Engineer: The target is a BrnT family toxin: MSFVYEFEWDRSKASANVTKHAVDFKLAATVFKDPLAATIFDGDHSGDEQRWVTIGKDEDGRYILVVHTFQEVEPNRASVRIISARRPTKPEIAQYEETYQ

The starting nanobody, numbered sequentially, is: QVQLVESGGGVVQTGDSLMLSCTVSGHTSSIEAVGWFRQTPRKQREFVAAIHWTGGMTIYGNSVKGRFTVSRDNAKNMVYLRMNSLKPEDTAVYFCAVVPKGRLLRRRPSAFDYWGQGTQVTVSS

Computed backbone of the complex, before any changes:
């Protein structure tokens, strides 16, 4: 049995994200299929709920930076709520592609 | 600096379960994540699983999804790898290692520092 992600998001936030960043949350969710995706805990924005940043390639091969939650609901299943998504900057892409400096 | 020591390896049979432990000591406040890799002779280290130190988000390698689980106990400074439904191809030396705070967790050895010395897991047919 494979590991399964279940995605959710606020519809009005998804619409605002397209307006602001030109990134569709449905496309952003495909980053979680990227075996090379990178993650980091978002301590600056983790108030009452914990948030992570994931950078990876979407199904079209383009980079997306996704801010999201994570909750393991079963050993093989996690719930992910997408909060925002945007194109990463060149330095952020470089961090994804390399391990030094 | 942090130091990591793996334990719990051994010889088991196909279909068995085994739990590995990684004891983490030193400056644990400087940890983003702890991960498990495995290596067979003449092959590169393969990513197995990792867990973020804060919040416990988990990530798994494709060859172990659904069979292995990673967990942590921050109060004991321990990270665990529960391996179920073991197969002969899981035979390897298993290493734990740290992603330092501020670095992205990636499924590559180059993202990790402070490697442990490894523990052997052998799965007999």
């Amino acid at each position: 049995m494979s590991f399964v992600y279940e995605f959710e998001w606020d519809r009005s936030k998804a619409s605002a994200n397209v307006t602001k960043h030109a990134v569709d949350f449905k496309l952003a969710a495909t980053v979680f299929k990227d075996p090379l995706a990178a993650t980091i805990f978002d301590g600056d924005h983790s108030g009452d709920e914990q948030r992570w940043v994931t950078i990876g390639k979407d199904e079209d091969g383009r980079y997306i930076l996704v801010v999201h939650t994570f909750q393991e609901v079963e050993p093989n299943r996690a719930s992910v709520r997408i909060i925002s998504a945007r194109r990463p900057t060149k330095p952020e892409i470089a961090q994804y592609e390399e391990t030094y400096q | 600096q942090v130091q990591l020591v793996e334990s719990g390896g051994g010889v088991v049979q196909t279909g068995d379960s085994l739990m590995l432990s990684c004891t983490v000591s030193g400056h644990t406040s400087s940890i983003e994540a702890v991960g498990w890799f495995r290596q067979t002779p003449r092959k590169q280290r393969e990513f197995v699983a990792a867990i973020h130190w804060t919040g416990g988000m988990t990530i798994y390698g494709n060859s172990v999804k659904g069979r292995f689980t990673v967990s942590r106990d921050n109060a004991k400074n321990m990270v665990y790898l529960r391996m179920n439904s073991l197969k002969p191809e899981d035979t390897a030396v298993y290493f734990c290692a740290v992603v330092p705070k501020g670095r992205l967790l990636r499924r590559r050895p180059s993202a990790f520092d402070y490697w442990g010395q490894g523990t052997q897991v052998t799965v007999s047919s």

Analyst: All structures and binding effects here are computed estimates, untested by experiment.

Engineer: What does changing the binder's histidine 52 to lysine do?

Analyst: In CDR2, His52 hydrogen-bonds to target Thr39 and rests against Thr39, Ile40 and Trp52. The predicted effect is strongly negative, so histidine stays. The variant cannot be placed reliably, perhaps because a charge suits this largely nonpolar patch poorly.

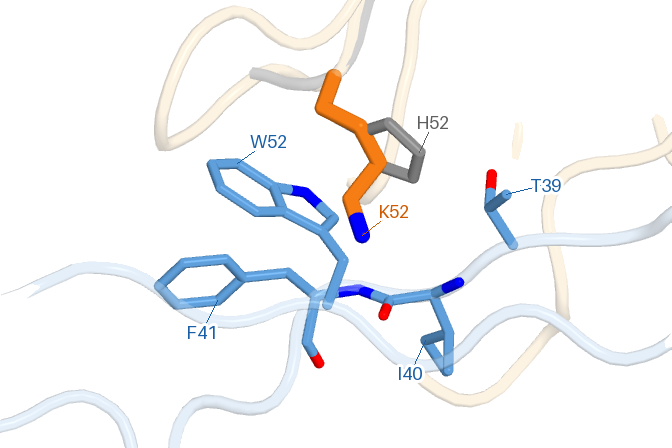
Histidine 52 (old, gray) to lysine (new, orange) is overlaid on the earlier pose, with target Thr39, Ile40 and Trp52 in blue. The close-ups each come from a single predicted structure, whose polar contacts are dashed; the text counts only contacts that most of the models share.

Engineer: And methionine 57 to leucine?

Analyst: This CDR2 methionine touches target Trp52, His68 and Phe70. The variant is predicted to bind more weakly and is dropped. Leucine loses His68, probably for lack of reach.

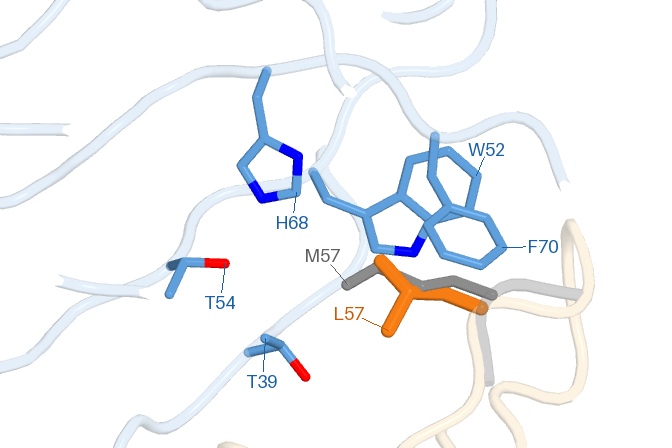
Methionine 57 to leucine is shown with target Trp52, His68 and Phe70.

Engineer: What about leucine 104 to phenylalanine, in CDR3?

Analyst: Leu104 meets target Ala38, Ile40 and Gln95. The predicted effect is positive, making this variant the incumbent. The ring keeps Ala38 and Ile40 and adds Thr39, Val53 and Ile55, apparently filling a hydrophobic space on the target's strands. Its Gln95 contact goes, as does binder Arg106's hydrogen bond to that residue.

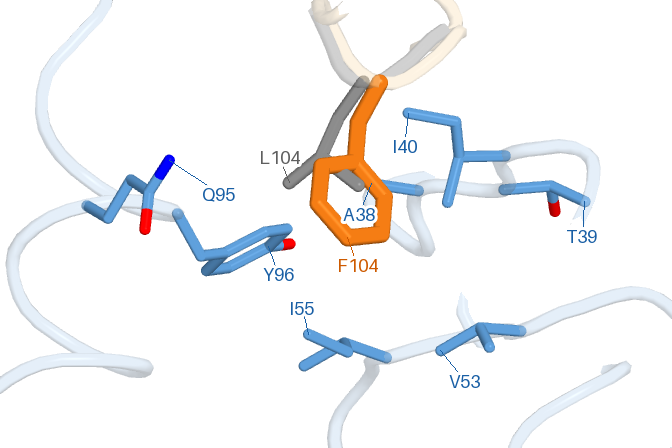
Leucine 104 to phenylalanine appears with target Ala38, Ile40, Val53 and Ile55.

Engineer: And phenylalanine 104 to serine?

Analyst: Phe104 covers that strand patch, and the variant is predicted to bind far more weakly. Serine touches only target Tyr96 and seems too small and polar for the space. Phenylalanine stays.

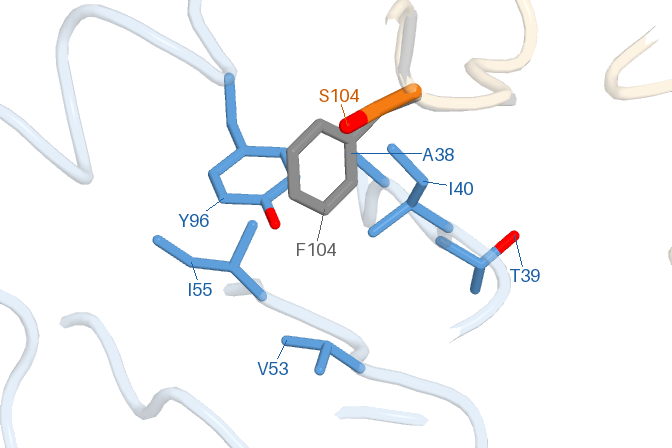
Phenylalanine 104 to serine is drawn with target Ile40, Ile55 and Tyr96.

Engineer: How does threonine 54 to phenylalanine fare?

Analyst: Binder Thr54, in CDR2, leans against target Phe41. The predicted effect is negative, so the incumbent stands. The ring still meets Phe41, and binder Phe104 gains target Gln95, so the contacts do not explain the decline.

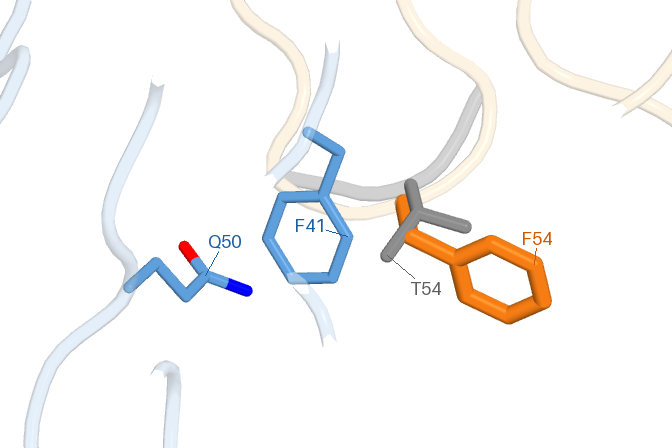
Threonine 54 to phenylalanine appears beside target Phe41 and Gln50.

Engineer: What about aspartate 113 to asparagine?

Analyst: This CDR3 residue has no consistent target contact. Predicted binding is essentially unchanged, and aspartate stays. Asparagine finds no partner either, suggesting the charge matters little.

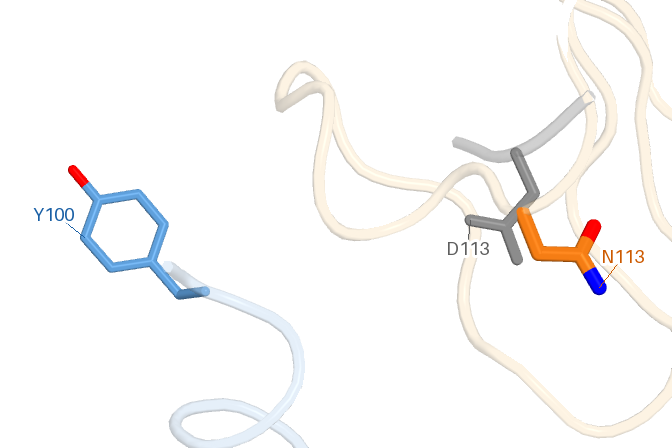
Aspartate 113 to asparagine is shown with target Tyr100.

Engineer: And leucine 105 to valine?

Analyst: In CDR3, Leu105 forms a backbone-to-backbone hydrogen bond with target Thr39. The predicted effect is neutral, and leucine remains. Valine preserves the bond, which probably matters more than the side chain's shape.

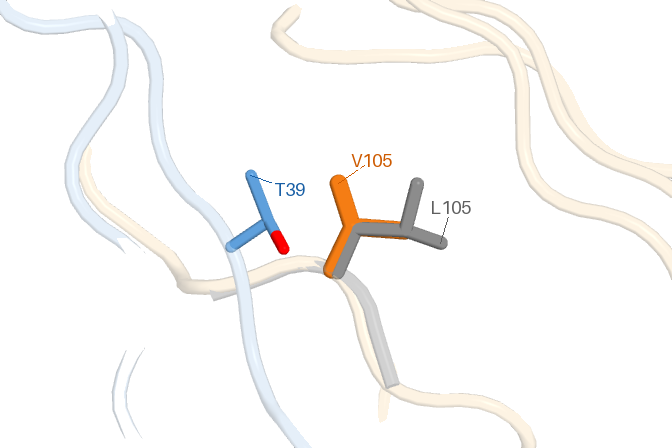
Leucine 105 to valine appears beside target Thr39.

Engineer: What comes of serine 110 to phenylalanine?

Analyst: Ser110, in CDR3, only grazes target Thr99 and Tyr100. Predicted binding holds level, so serine stays. The ring settles against both, and binder Arg106 gains Thr99, but added contact near the target's C-terminus seems worth little.

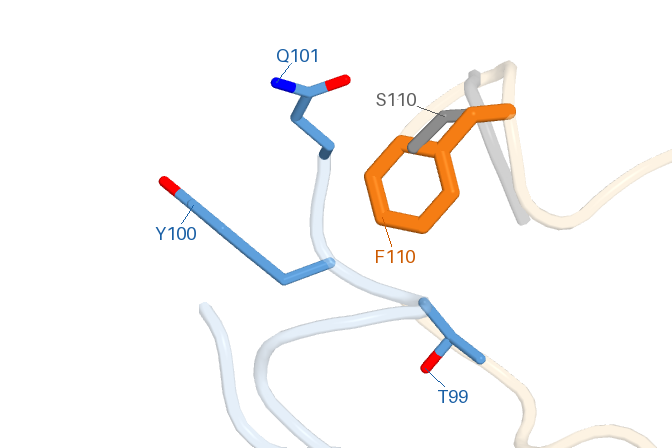
Serine 110 to phenylalanine is drawn with target Thr99 and Tyr100.

Engineer: And leucine 105 to proline?

Analyst: Leu105 supplies the backbone bond to target Thr39. This variant is predicted to bind much more weakly and is discarded. No dependable bound arrangement emerges. Proline lacks an amide hydrogen and constrains the chain, so it probably breaks the pairing that valine preserves.

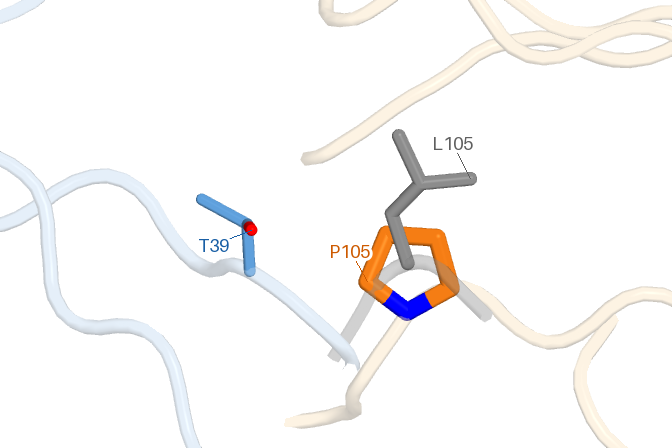
Leucine 105 to proline is shown with target Thr39.

Engineer: What about histidine 52 to phenylalanine?

Analyst: In the incumbent, His52 contacts target Thr39, Ile40 and Trp52, without its earlier hydrogen bond. The predicted effect is positive, and Phe52 is carried forward. It has the same neighbors, so the gain plausibly comes from a more hydrophobic ring matching them better.

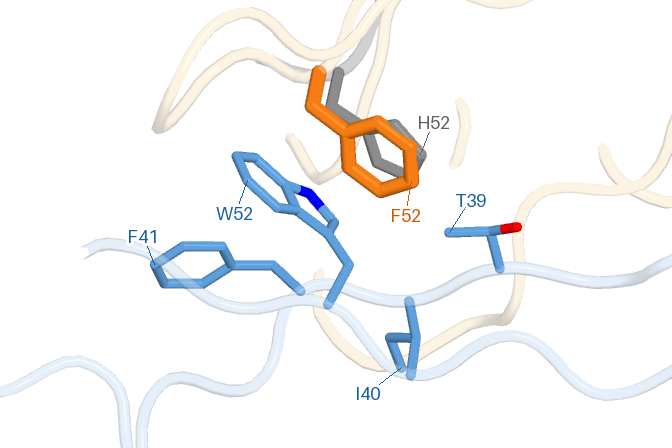
Histidine 52 to phenylalanine appears with target Thr39, Ile40 and Trp52.

Engineer: How does arginine 106 to glutamine fare?

Analyst: This CDR3 arginine now touches target Ala38 and Thr99 and again hydrogen-bonds to the Gln95 backbone. The variant is predicted to bind more tightly and becomes the incumbent. Glutamine keeps Ala38 and bonds to the backbones of target Leu36 and Tyr96. Its shorter, neutral side chain may be well sized to bridge those two segments.

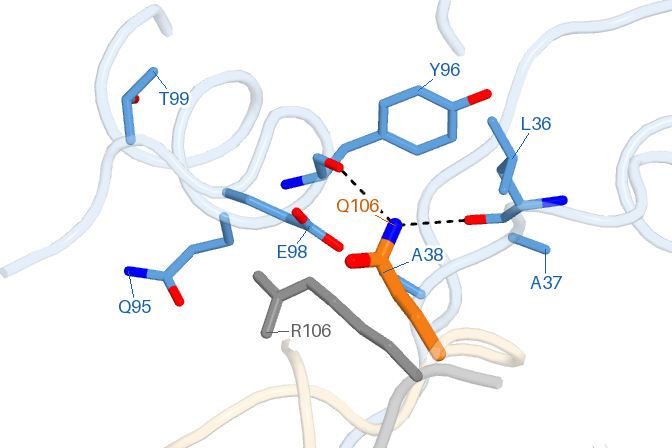
Arginine 106 to glutamine is drawn with target Leu36, Ala38, Gln95 and Tyr96.

Engineer: And phenylalanine 52 to tyrosine?

Analyst: Phe52 lies against target Thr39, Ile40 and Trp52. The predicted effect is strongly negative, so phenylalanine stays. Tyrosine keeps those contacts and even adds a hydrogen bond to the Thr39 backbone, leaving the loss unexplained. Possibly the hydroxyl costs more in crowding or lost hydration than its bond repays.

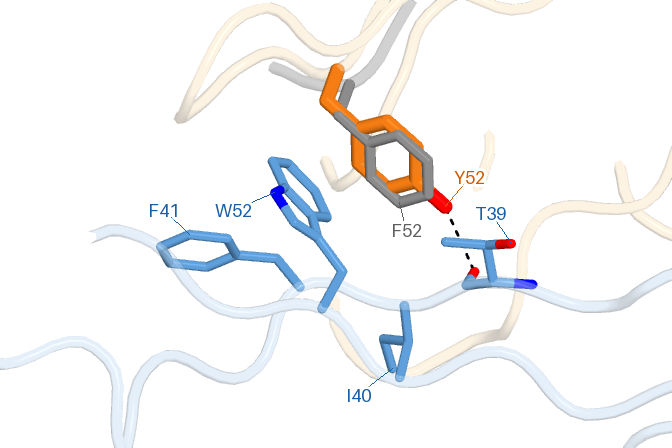
Phenylalanine 52 to tyrosine is shown with target Thr39, Ile40 and Trp52.

Engineer: What about glutamate 32 to phenylalanine, in CDR1?

Analyst: Glu32 touches target Ile40 and hydrogen-bonds to the Phe41 backbone. The variant is predicted to bind far more weakly, and glutamate is retained. Its placement on the target is uncertain, but a ring cannot make that bond and may be too bulky.

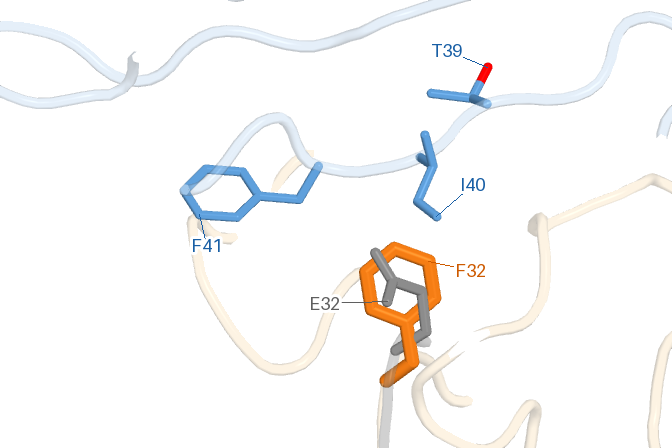
Glutamate 32 to phenylalanine appears with target Ile40 and Phe41.

Engineer: And threonine 54 to isoleucine?

Analyst: Binder Thr54 still adjoins target Phe41. The predicted effect is negligible, so the incumbent holds. Isoleucine keeps that contact, and its threonine-like branching may fit where phenylalanine's ring fits less well.

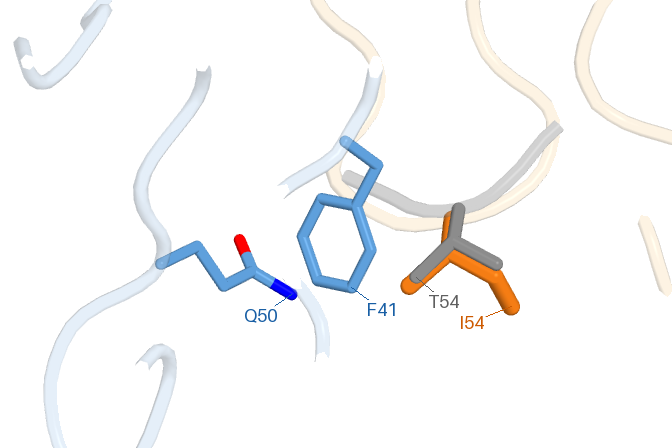
Threonine 54 to isoleucine is drawn beside target Phe41 and Gln50.

Engineer: What does phenylalanine 104 to valine do?

Analyst: Phe104 currently spans target Ala38, Thr39, Ile40, Ile55 and Gln95. A large negative effect is predicted, and the replacement is dropped. Valine reaches only Ala38 and Ile40, suggesting that this site needs size as well as hydrophobicity.

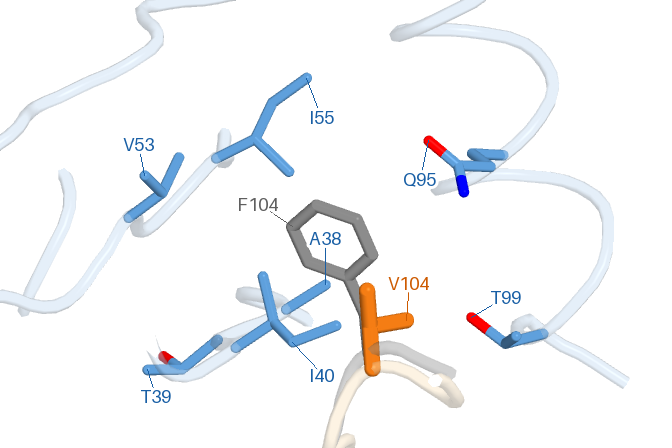
Phenylalanine 104 to valine appears with target Ala38, Ile40, Ile55 and Gln95.

Engineer: And threonine 58 to asparagine?

Analyst: In CDR2, Thr58 just brushes target Phe3 and Phe70. Predicted binding is about the same, so threonine stays. Asparagine skims target Phe70 and Glu72, consistent with a peripheral position. Binder Gly56 gains a backbone hydrogen bond to target Gln50, without evident benefit.

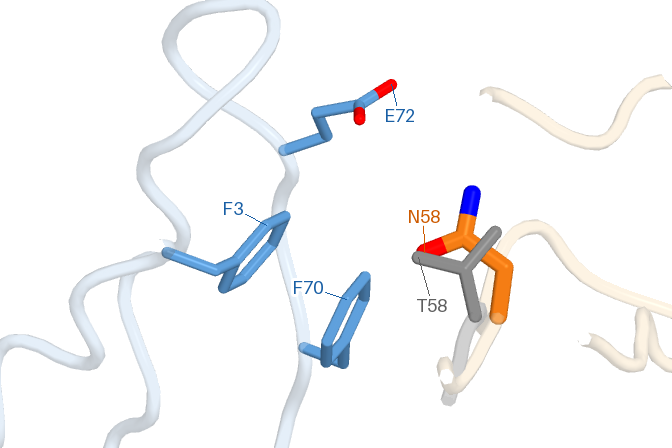
Threonine 58 to asparagine is shown with target Phe3, Phe70 and Glu72.

Engineer: How about phenylalanine 104 to tyrosine?

Analyst: Phe104 covers the target's strand patch and Gln95. The prediction is neutral, leaving the incumbent in place. Tyrosine keeps the same contacts, while binder Arg107 gains a hydrogen bond to target Pro35's backbone. This site apparently accommodates a hydroxyl, unlike binder position 52.

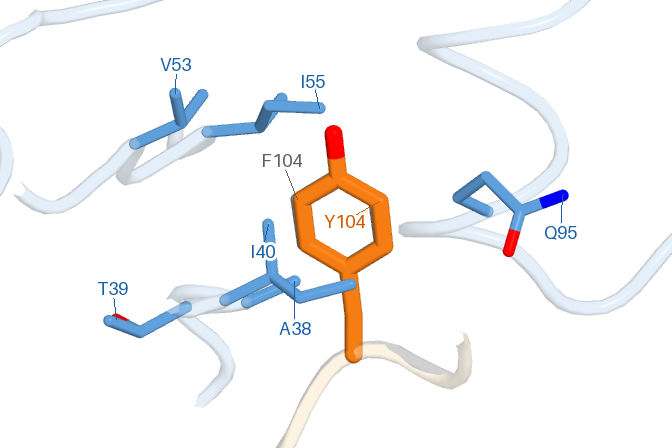
Phenylalanine 104 to tyrosine is drawn with target Ala38, Ile40, Ile55 and Gln95.

Engineer: And serine 110 to asparagine?

Analyst: Ser110 now makes no lasting target contact. No real change in binding is predicted, and serine remains. Asparagine only grazes target Glu98, probably too lightly to matter.

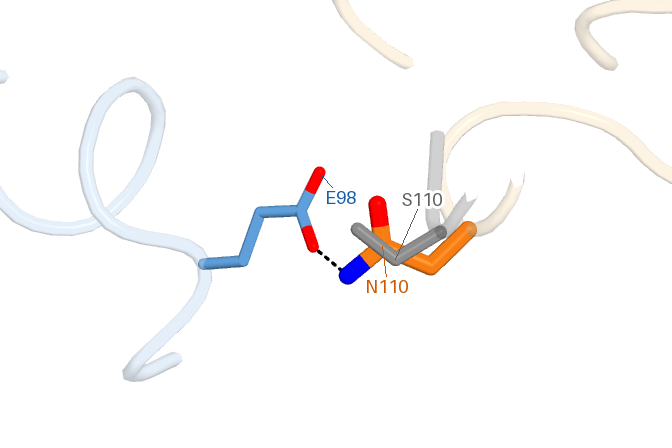
Serine 110 to asparagine appears with target Glu98.

Engineer: What about methionine 57 to arginine?

Analyst: Met57 now nestles among target Thr39, Trp52, His68 and Phe70. The predicted effect is negative, so methionine stays. Arginine retains only Trp52 and Phe70, and binder Tyr60 loses target Phe3, although binder Phe104 gains target Val53. Together with leucine's result, this suggests the aromatic patch prefers a flexible, unbranched, uncharged chain.

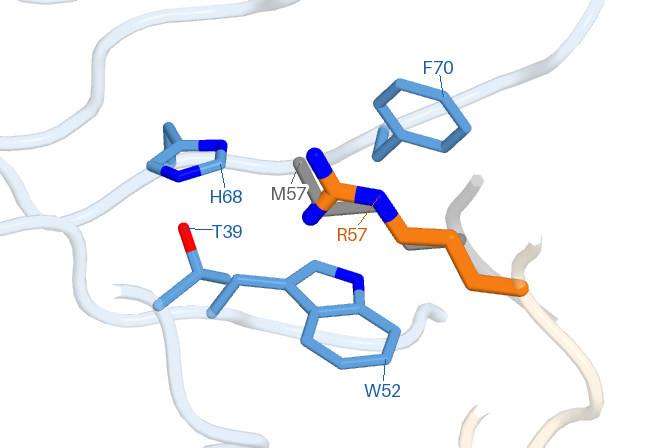
Methionine 57 to arginine is shown with target Thr39, Trp52, His68 and Phe70.

Engineer: Which design is best overall?

Analyst: The incumbent combines leucine 104 to phenylalanine, histidine 52 to phenylalanine and arginine 106 to glutamine. It is predicted to bind far more tightly than the start, with a confidently modeled interface.

Its sequence is: QVQLVESGGGVVQTGDSLMLSCTVSGHTSSIEAVGWFRQTPRKQREFVAAIFWTGGMTIYGNSVKGRFTVSRDNAKNMVYLRMNSLKPEDTAVYFCAVVPKGRFLQRRPSAFDYWGQGTQVTVSS

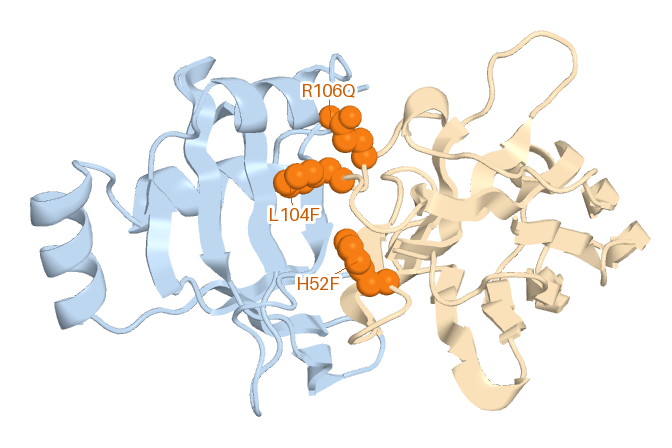
The final complex shows the target in pale blue, the binder in pale orange and the changed side chains as orange spheres.

Engineer: What does this target want from a binder?

Analyst: The predictions favor aromatic rings and backbone hydrogen bonds around the target strand from Ala38 to Phe41. On the binder, that means phenylalanine at 52, phenylalanine or tyrosine at 104, glutamate at 32, and a backbone at 105 free to pair with target Thr39. They also favor glutamine at 106, bridging target Leu36 and Tyr96, and methionine at 57, against target Trp52, His68 and Phe70.

Binder position 54 accepts threonine or isoleucine, and the replacements tried at 58, 110 and 113 make little predicted difference. The predictions argue against lysine or tyrosine at 52, small residues at 104, proline at 105, phenylalanine at 32 or 54, and leucine or arginine at 57.